The starting design was a 78-residue minibinder against a PAS domain-containing protein from Myxococcota.

Target sequence: MADDVTLQQLVDALPPRIWYLTSNGQDMWCRRPYGFLFSTGQSAEEFAKAMGTGEELFAVGLDVGNLISDEMLDGLRNTAVTRLFIDPAIDPATGDVHGKILRLSPLT

Starting binder: SMVDLEIEANDGEVFEVDVMLDDGDVVVAVIDPKYQFARYMRLDVRYDDVYDAAEYVRENKEEILKKAKEYYEIWLNQ

Predicted starting complex, target first:
């Protein structure tokens, strides 16, 4: 019931295929509590370059249908990611990140 | 750790502001719930306690919100 609403909100806000950044092919790179998802692999890699993390990050693509599994949502919760930027941009002059944002765990 | 604030601008607009410390540097995410849009930005101040940083954000809200809103207007218009 509550989980279905959370899954539906995430599905409704995402493009059909998304990319995330990773250094090991398994773990989503994040800046807790913020995660970052992208509509293309190229935009993900451009974002990683602009962030200047010093890590070797690469993009991994997923169909959104795979993302709505309870396992993926549990994975996001276990990494303490509660905010998701969707296709964010970086101001090259300041390093500020801006873009559409989704809240995974509303404050009560 | 993080402190989540609700900040009412002088014109009555309400924003959510996440306040964090990154090795003593104050970092904020100013979130406009009307447009589901946010700016994550580092402030040029340092604190040891995130609650003191949150008080700084409350005391300087108009400058911080003005900064966050500038790129909304630029981005939407460009």

Every structure and outcome here reflects a computed view of the interface, not a laboratory measurement.

The binder's fourth strand paired with a target strand, through backbone hydrogen bonds from Gln36, Ala38 and Tyr40 to target Ile101, Gly99 and Val97. Binder Met20, Ala29 and Tyr40 gathered around target Tyr34. Binder Asp4 and Asp18 formed salt bridges with target Arg83, and the binder's helix rested against target His98.

## Mutant 1: E16D

According to the prediction, E16D bound the target better than the starting design, the initial reference. The shorter acid on the second strand kept its salt bridge to target Arg103. Binder Asp4 now reached that arginine too, and binder Trp75 met target Lys100. Shortening may have let both acids share the positive charge. This mutant became the reference.

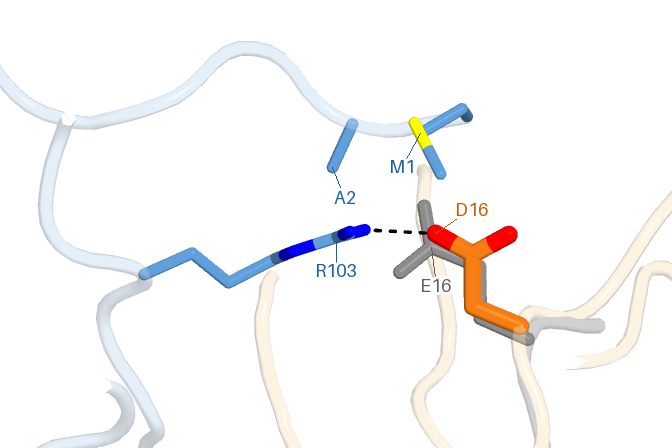
E16D beside target Arg103, with the old side chain gray, the new one orange and target residues blue. The close-ups each come from a single predicted structure, whose polar contacts are dashed; the text follows the consensus of the predictions, so the two can differ.

## Mutant 2: I31H

For I31H, the modelled interface bound worse than the reference. Both side chains lay against target Ile101 from the third strand, but polar histidine was probably a poorer partner for that hydrocarbon surface. Ile31 stayed.

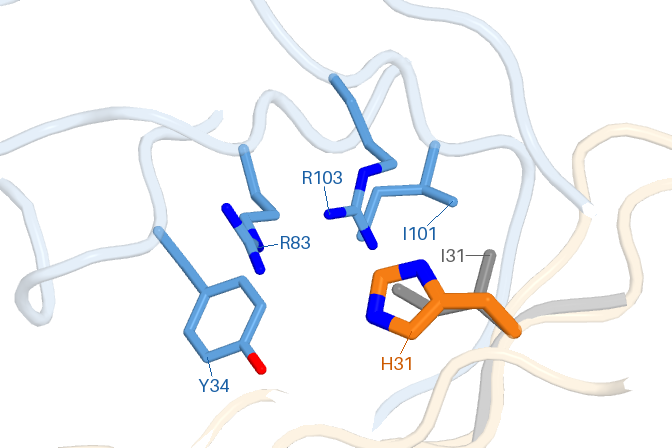
I31H with target Tyr34, Arg83, Ile101 and Arg103.

## Mutant 3: Q36G

Q36G was predicted to bind about as tightly as the reference. Glycine preserved the fourth strand's backbone hydrogen bond to target Ile101, suggesting that the glutamine side chain was dispensable. Packing lapsed between binder Arg39 and target Asp96, and between binder Trp75 and target Lys100. The mutation was not kept.

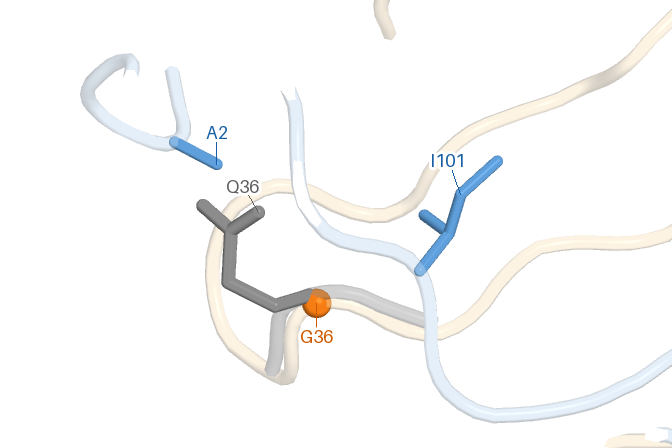
Q36G near target Ala2 and Ile101.

## Mutant 4: A29L

The computed outcome of A29L was a large loss of binding. Alanine on the third strand had nestled against target Tyr34, whereas the mutant could not be placed reliably on the target. There may have been room for little more than a methyl group. Ala29 was retained.

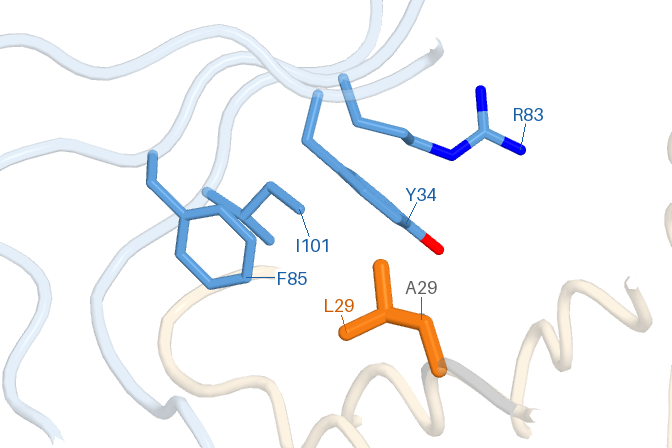
A29L with target Tyr34, Arg83, Phe85 and Ile101.

## Mutant 5: Q36L

The predicted verdict on Q36L was a severely impaired binder. Glutamine had paired through its backbone with target Ile101, but leucine gave no dependable complex to inspect. Since glycine was tolerated, adding hydrophobic bulk seemed a likelier cause than removing the amide. The mutation was dropped.

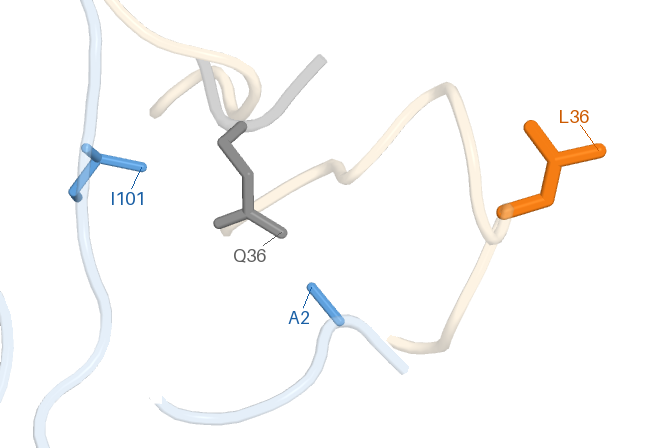
Q36L laid onto the reference pose, near target Ala2 and Ile101.

## Mutant 6: Y71L

In the prediction, Y71L bound worse than the reference. There, the helix tyrosine had touched target Asp91 and His98 and hydrogen-bonded to the aspartate. Leucine, shorter and without a hydroxyl, kept only His98, which plausibly explained the decline. Binder Asp4 and Trp75 also parted from target Arg103 and Lys100, respectively. Tyr71 stayed.

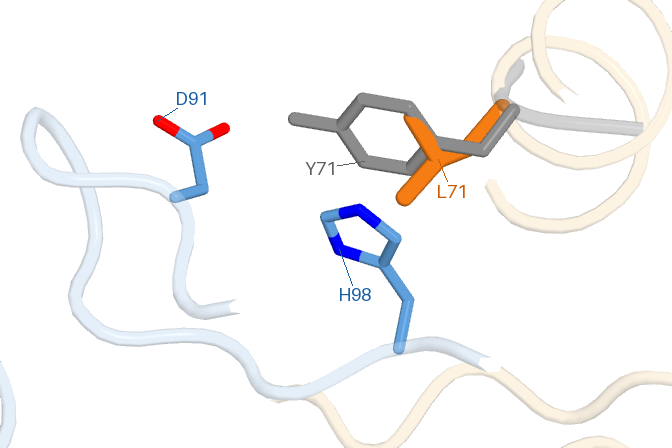
Y71L beside target Asp91 and His98.

## Mutant 7: Q36M

For Q36M, modelled binding was far worse. No trustworthy arrangement emerged, leaving the fate of the backbone bond to target Ile101 unknown. Methionine is unbranched and close to glutamine in size, so its resemblance to leucine here suggested a problem with hydrophobicity more than shape. Gln36 was retained.

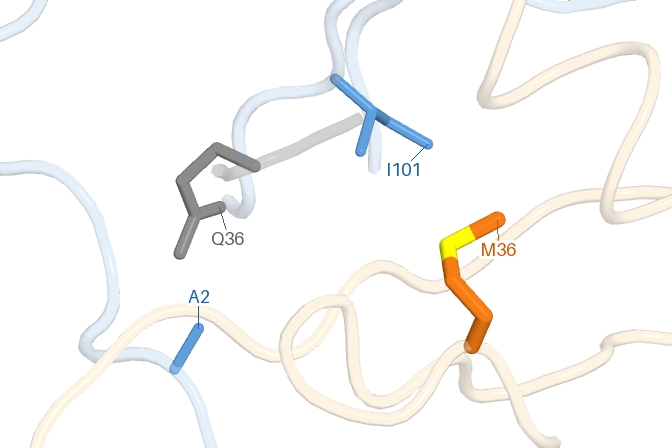
Q36M superimposed on the reference pose, with target Ala2 and Ile101.

## Mutant 8: R39A

R39A was expected to bind much more tightly than the reference. Arginine on the fourth strand had lain against target Asp96 and His98, forming a salt bridge with the former, while alanine only grazed target Val97 and His98. Binder Tyr71 gained hydrogen bonds to target Thr94 and Asp96 and packed against Asp96, although binder Asp4 lost its bridge to target Arg103.

Removing the long side chain may have let the helix settle against the target, a fit worth more than the salt bridges given up. E16D/R39A became the reference.

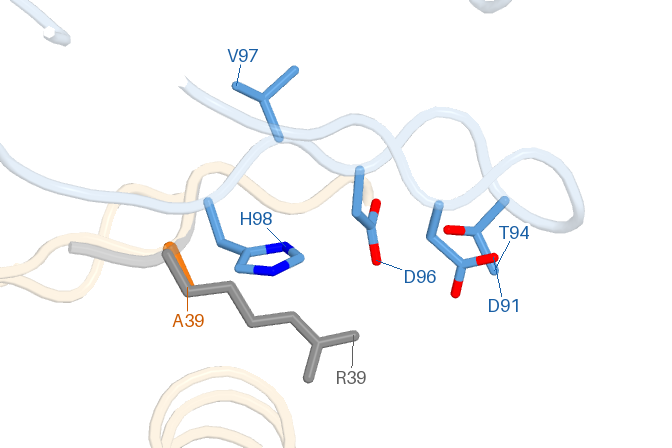
R39A with target Asp91, Thr94, Asp96, Val97 and His98.

## Mutant 9: W75Y

W75Y brought no real change in predicted binding. Tryptophan on the helix had covered target Gly99 and Lys100, and tyrosine reached only Gly99. The lysine contact apparently mattered little, and the reference stood.

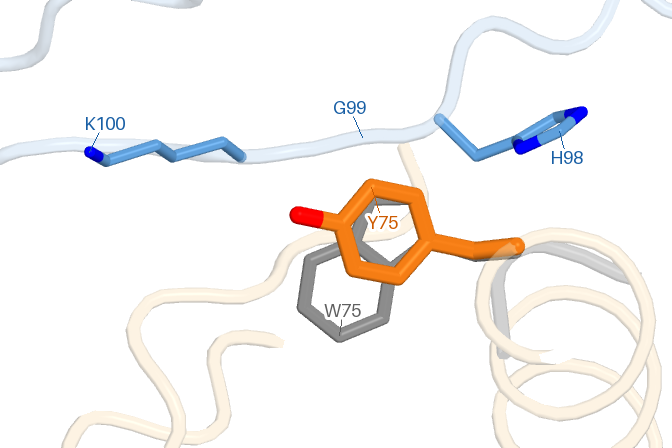
W75Y beside target His98, Gly99 and Lys100.

## Mutant 10: M41S

The computed verdict on M41S was an equivalent binder. This fourth-strand position exchanged packing against target Asp96 for a hydrogen bond to it, while binder Arg42 lost a backbone hydrogen bond to the same aspartate. The changes may have cancelled. Met41 stayed.

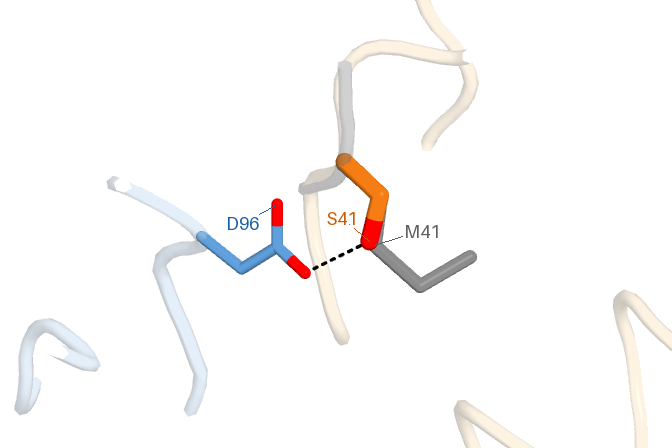
M41S next to target Asp96.

## Mutant 11: A39L

According to the prediction, A39L bound worse than the reference. Like alanine, leucine merely brushed target Val97 and His98, and it added only a faint contact with Asp96. Binder Tyr71 lost its hydrogen bonds to target Thr94 and Asp96, and binder Arg42 its backbone bond to Asp96. As with arginine, bulk here seemed to obstruct neighbouring interactions. Ala39 was retained.

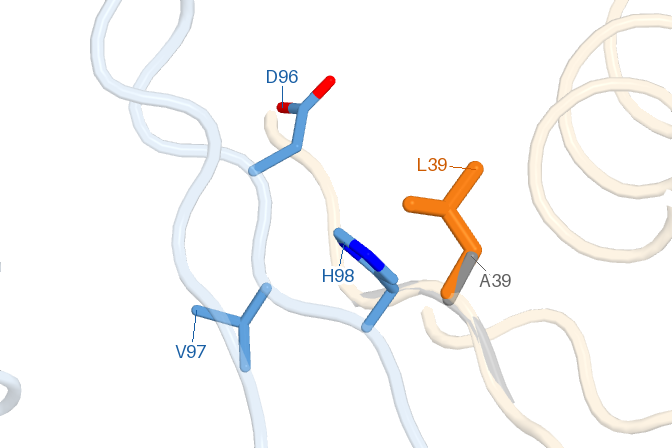
A39L with target Asp96, Val97 and His98.

## Mutant 12: W75T

For W75T, the modelled interface bound about as well as before. Threonine stayed against target Gly99, gave up Lys100 and hydrogen-bonded to His98. Binder Ile74 gained packing with target His98, and binder Asp18 with target Tyr34, perhaps offsetting the departure of binder Phe37 from His98 and Gly99. The mutation was not kept.

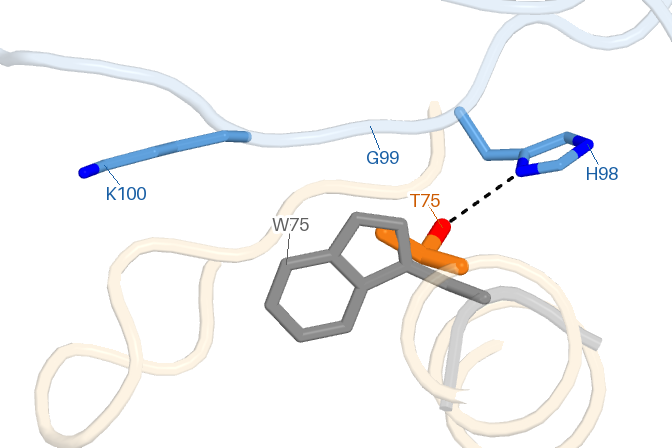
W75T near target His98, Gly99 and Lys100.

## Mutant 13: K34E

K34E was computed to bind about as tightly as the reference. Neither side chain made a lasting target contact from this binder loop, which probably explained the tolerance of a charge reversal. Lys34 stayed.

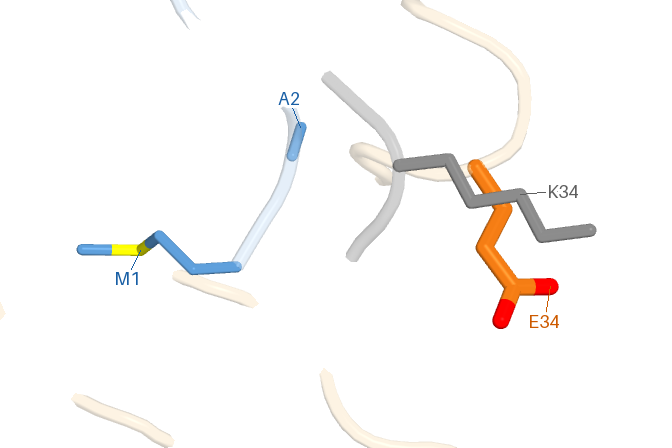
K34E with target Met1 and Ala2.

## Mutant 14: Y40W

The predicted outcome of Y40W was essentially unchanged binding. On the fourth strand, tryptophan reproduced tyrosine's packing against target Tyr34, Phe85 and Val97, and the backbone bond to Val97. Either aromatic side chain seemed able to cover this hydrophobic patch. The reference stood.

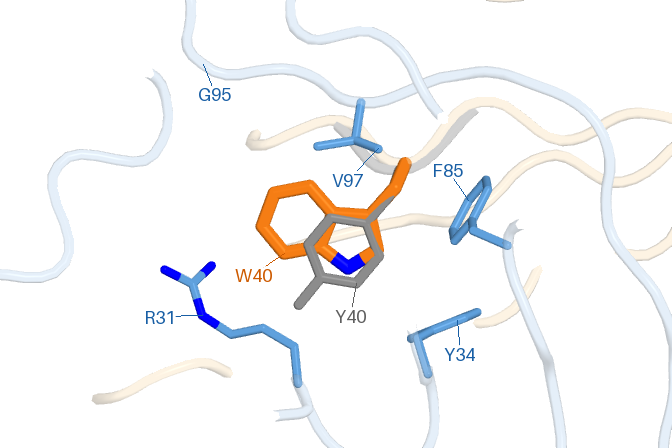
Y40W with target Tyr34, Phe85 and Val97.

## Mutant 15: Y40N

The modelled verdict on Y40N was an impaired binder. Asparagine held the backbone bond and packing with target Val97 but lost target Tyr34 and Phe85. A small polar amide presumably could not replace a broad ring against these aromatics. Tyr40 was retained.

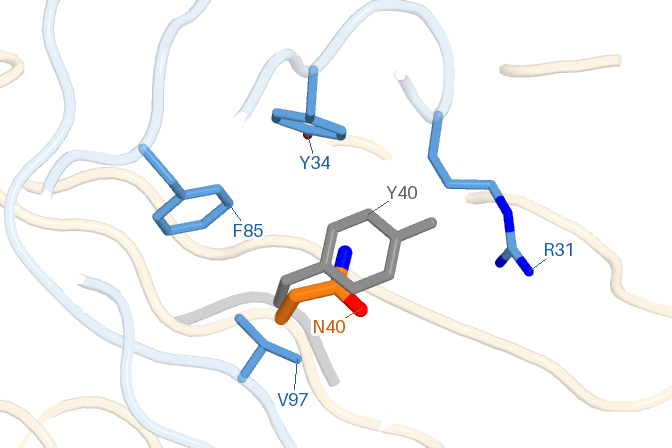
Y40N with target Arg31, Tyr34, Phe85 and Val97.

## Mutant 16: W75E

In the prediction, W75E bound much like the reference. Glutamate left target Lys100 and lay against His98 and Gly99, hydrogen-bonding to the histidine and the glycine backbone. Binder Phe37 shifted from those two residues to Lys100, while binder Ile31 and Ile74 picked up target Ile101 and His98, respectively. This region appeared able to trade contacts at little cost. Trp75 stayed.

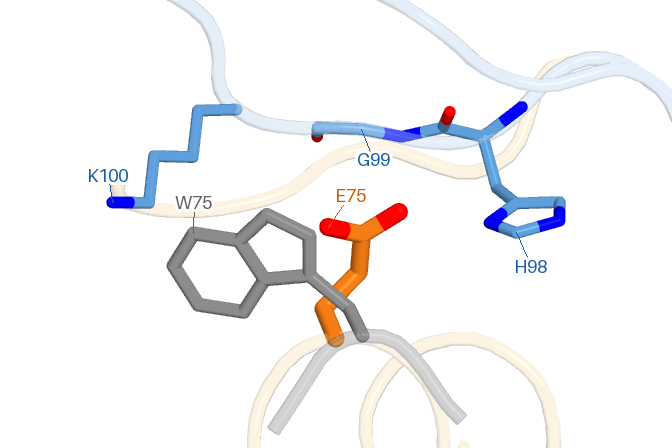
W75E beside target His98, Gly99 and Lys100.

## Mutant 17: Y72R

For Y72R, the computed interface bound better than the reference. Neither tyrosine nor arginine engaged the target consistently from this helix position, and the only new contact was between binder Ile31 and target Arg103. The contacts did not clearly explain the gain. The mutation was kept.

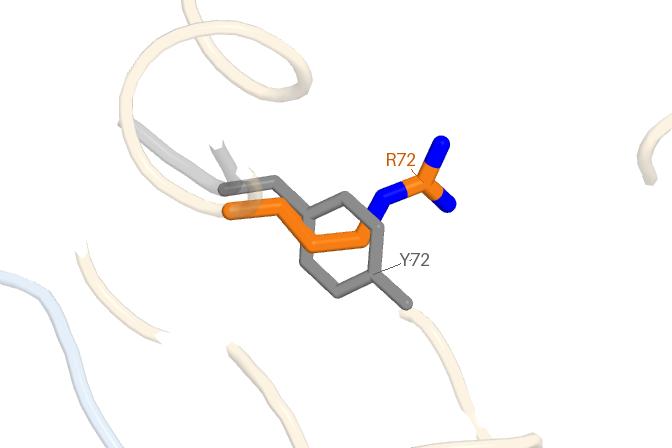
Y72R, with no target residue near enough to be drawn.

## The resulting design

The best design overall was E16D/R39A/Y72R. It had a confidently modelled interface and was predicted to bind far better than the start.

Final binder: SMVDLEIEANDGEVFDVDVMLDDGDVVVAVIDPKYQFAAYMRLDVRYDDVYDAAEYVRENKEEILKKAKEYREIWLNQ

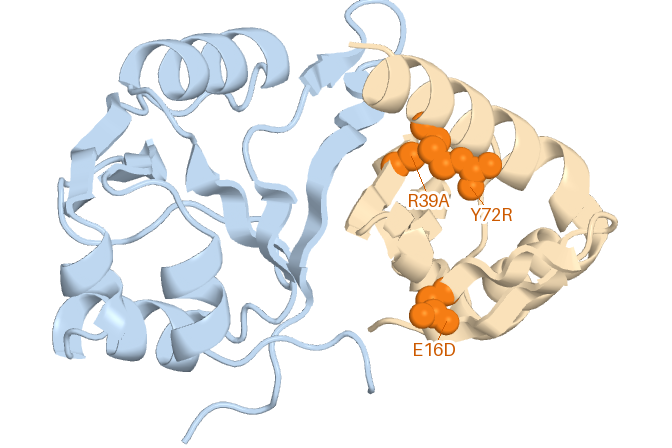
The whole complex, with the target pale blue, the binder pale orange and the E16D/R39A/Y72R side chains as orange spheres.

## What this target wants

The predictions favored a binder that paired its backbone at positions 36, 38 and 40 with the target strand spanning Val97 to Ile101. Along that binder strand, they preferred an aromatic at 40, covering target Tyr34, Phe85 and Val97, and a small residue at 39. Alanine there apparently left room for binder Tyr71 to hydrogen-bond with target Thr94 and Asp96 as well as Asp91.

Elsewhere on the binder, they favored small Ala29 against target Tyr34, hydrophobic Ile31, and the shorter acid Asp16 facing target Arg103. Binder Asp4 and Asp18 complemented target Arg83 but were never varied. Binder Arg72 helped for unclear reasons, and positions 34, 41 and 75 accepted the substitutions tried.

The changes to avoid most were leucine at binder position 29 and leucine or methionine at 36. Arginine at 39 also carried a large predicted cost despite its salt bridge, with smaller penalties for leucine at 39 or 71, histidine at 31 and asparagine at 40.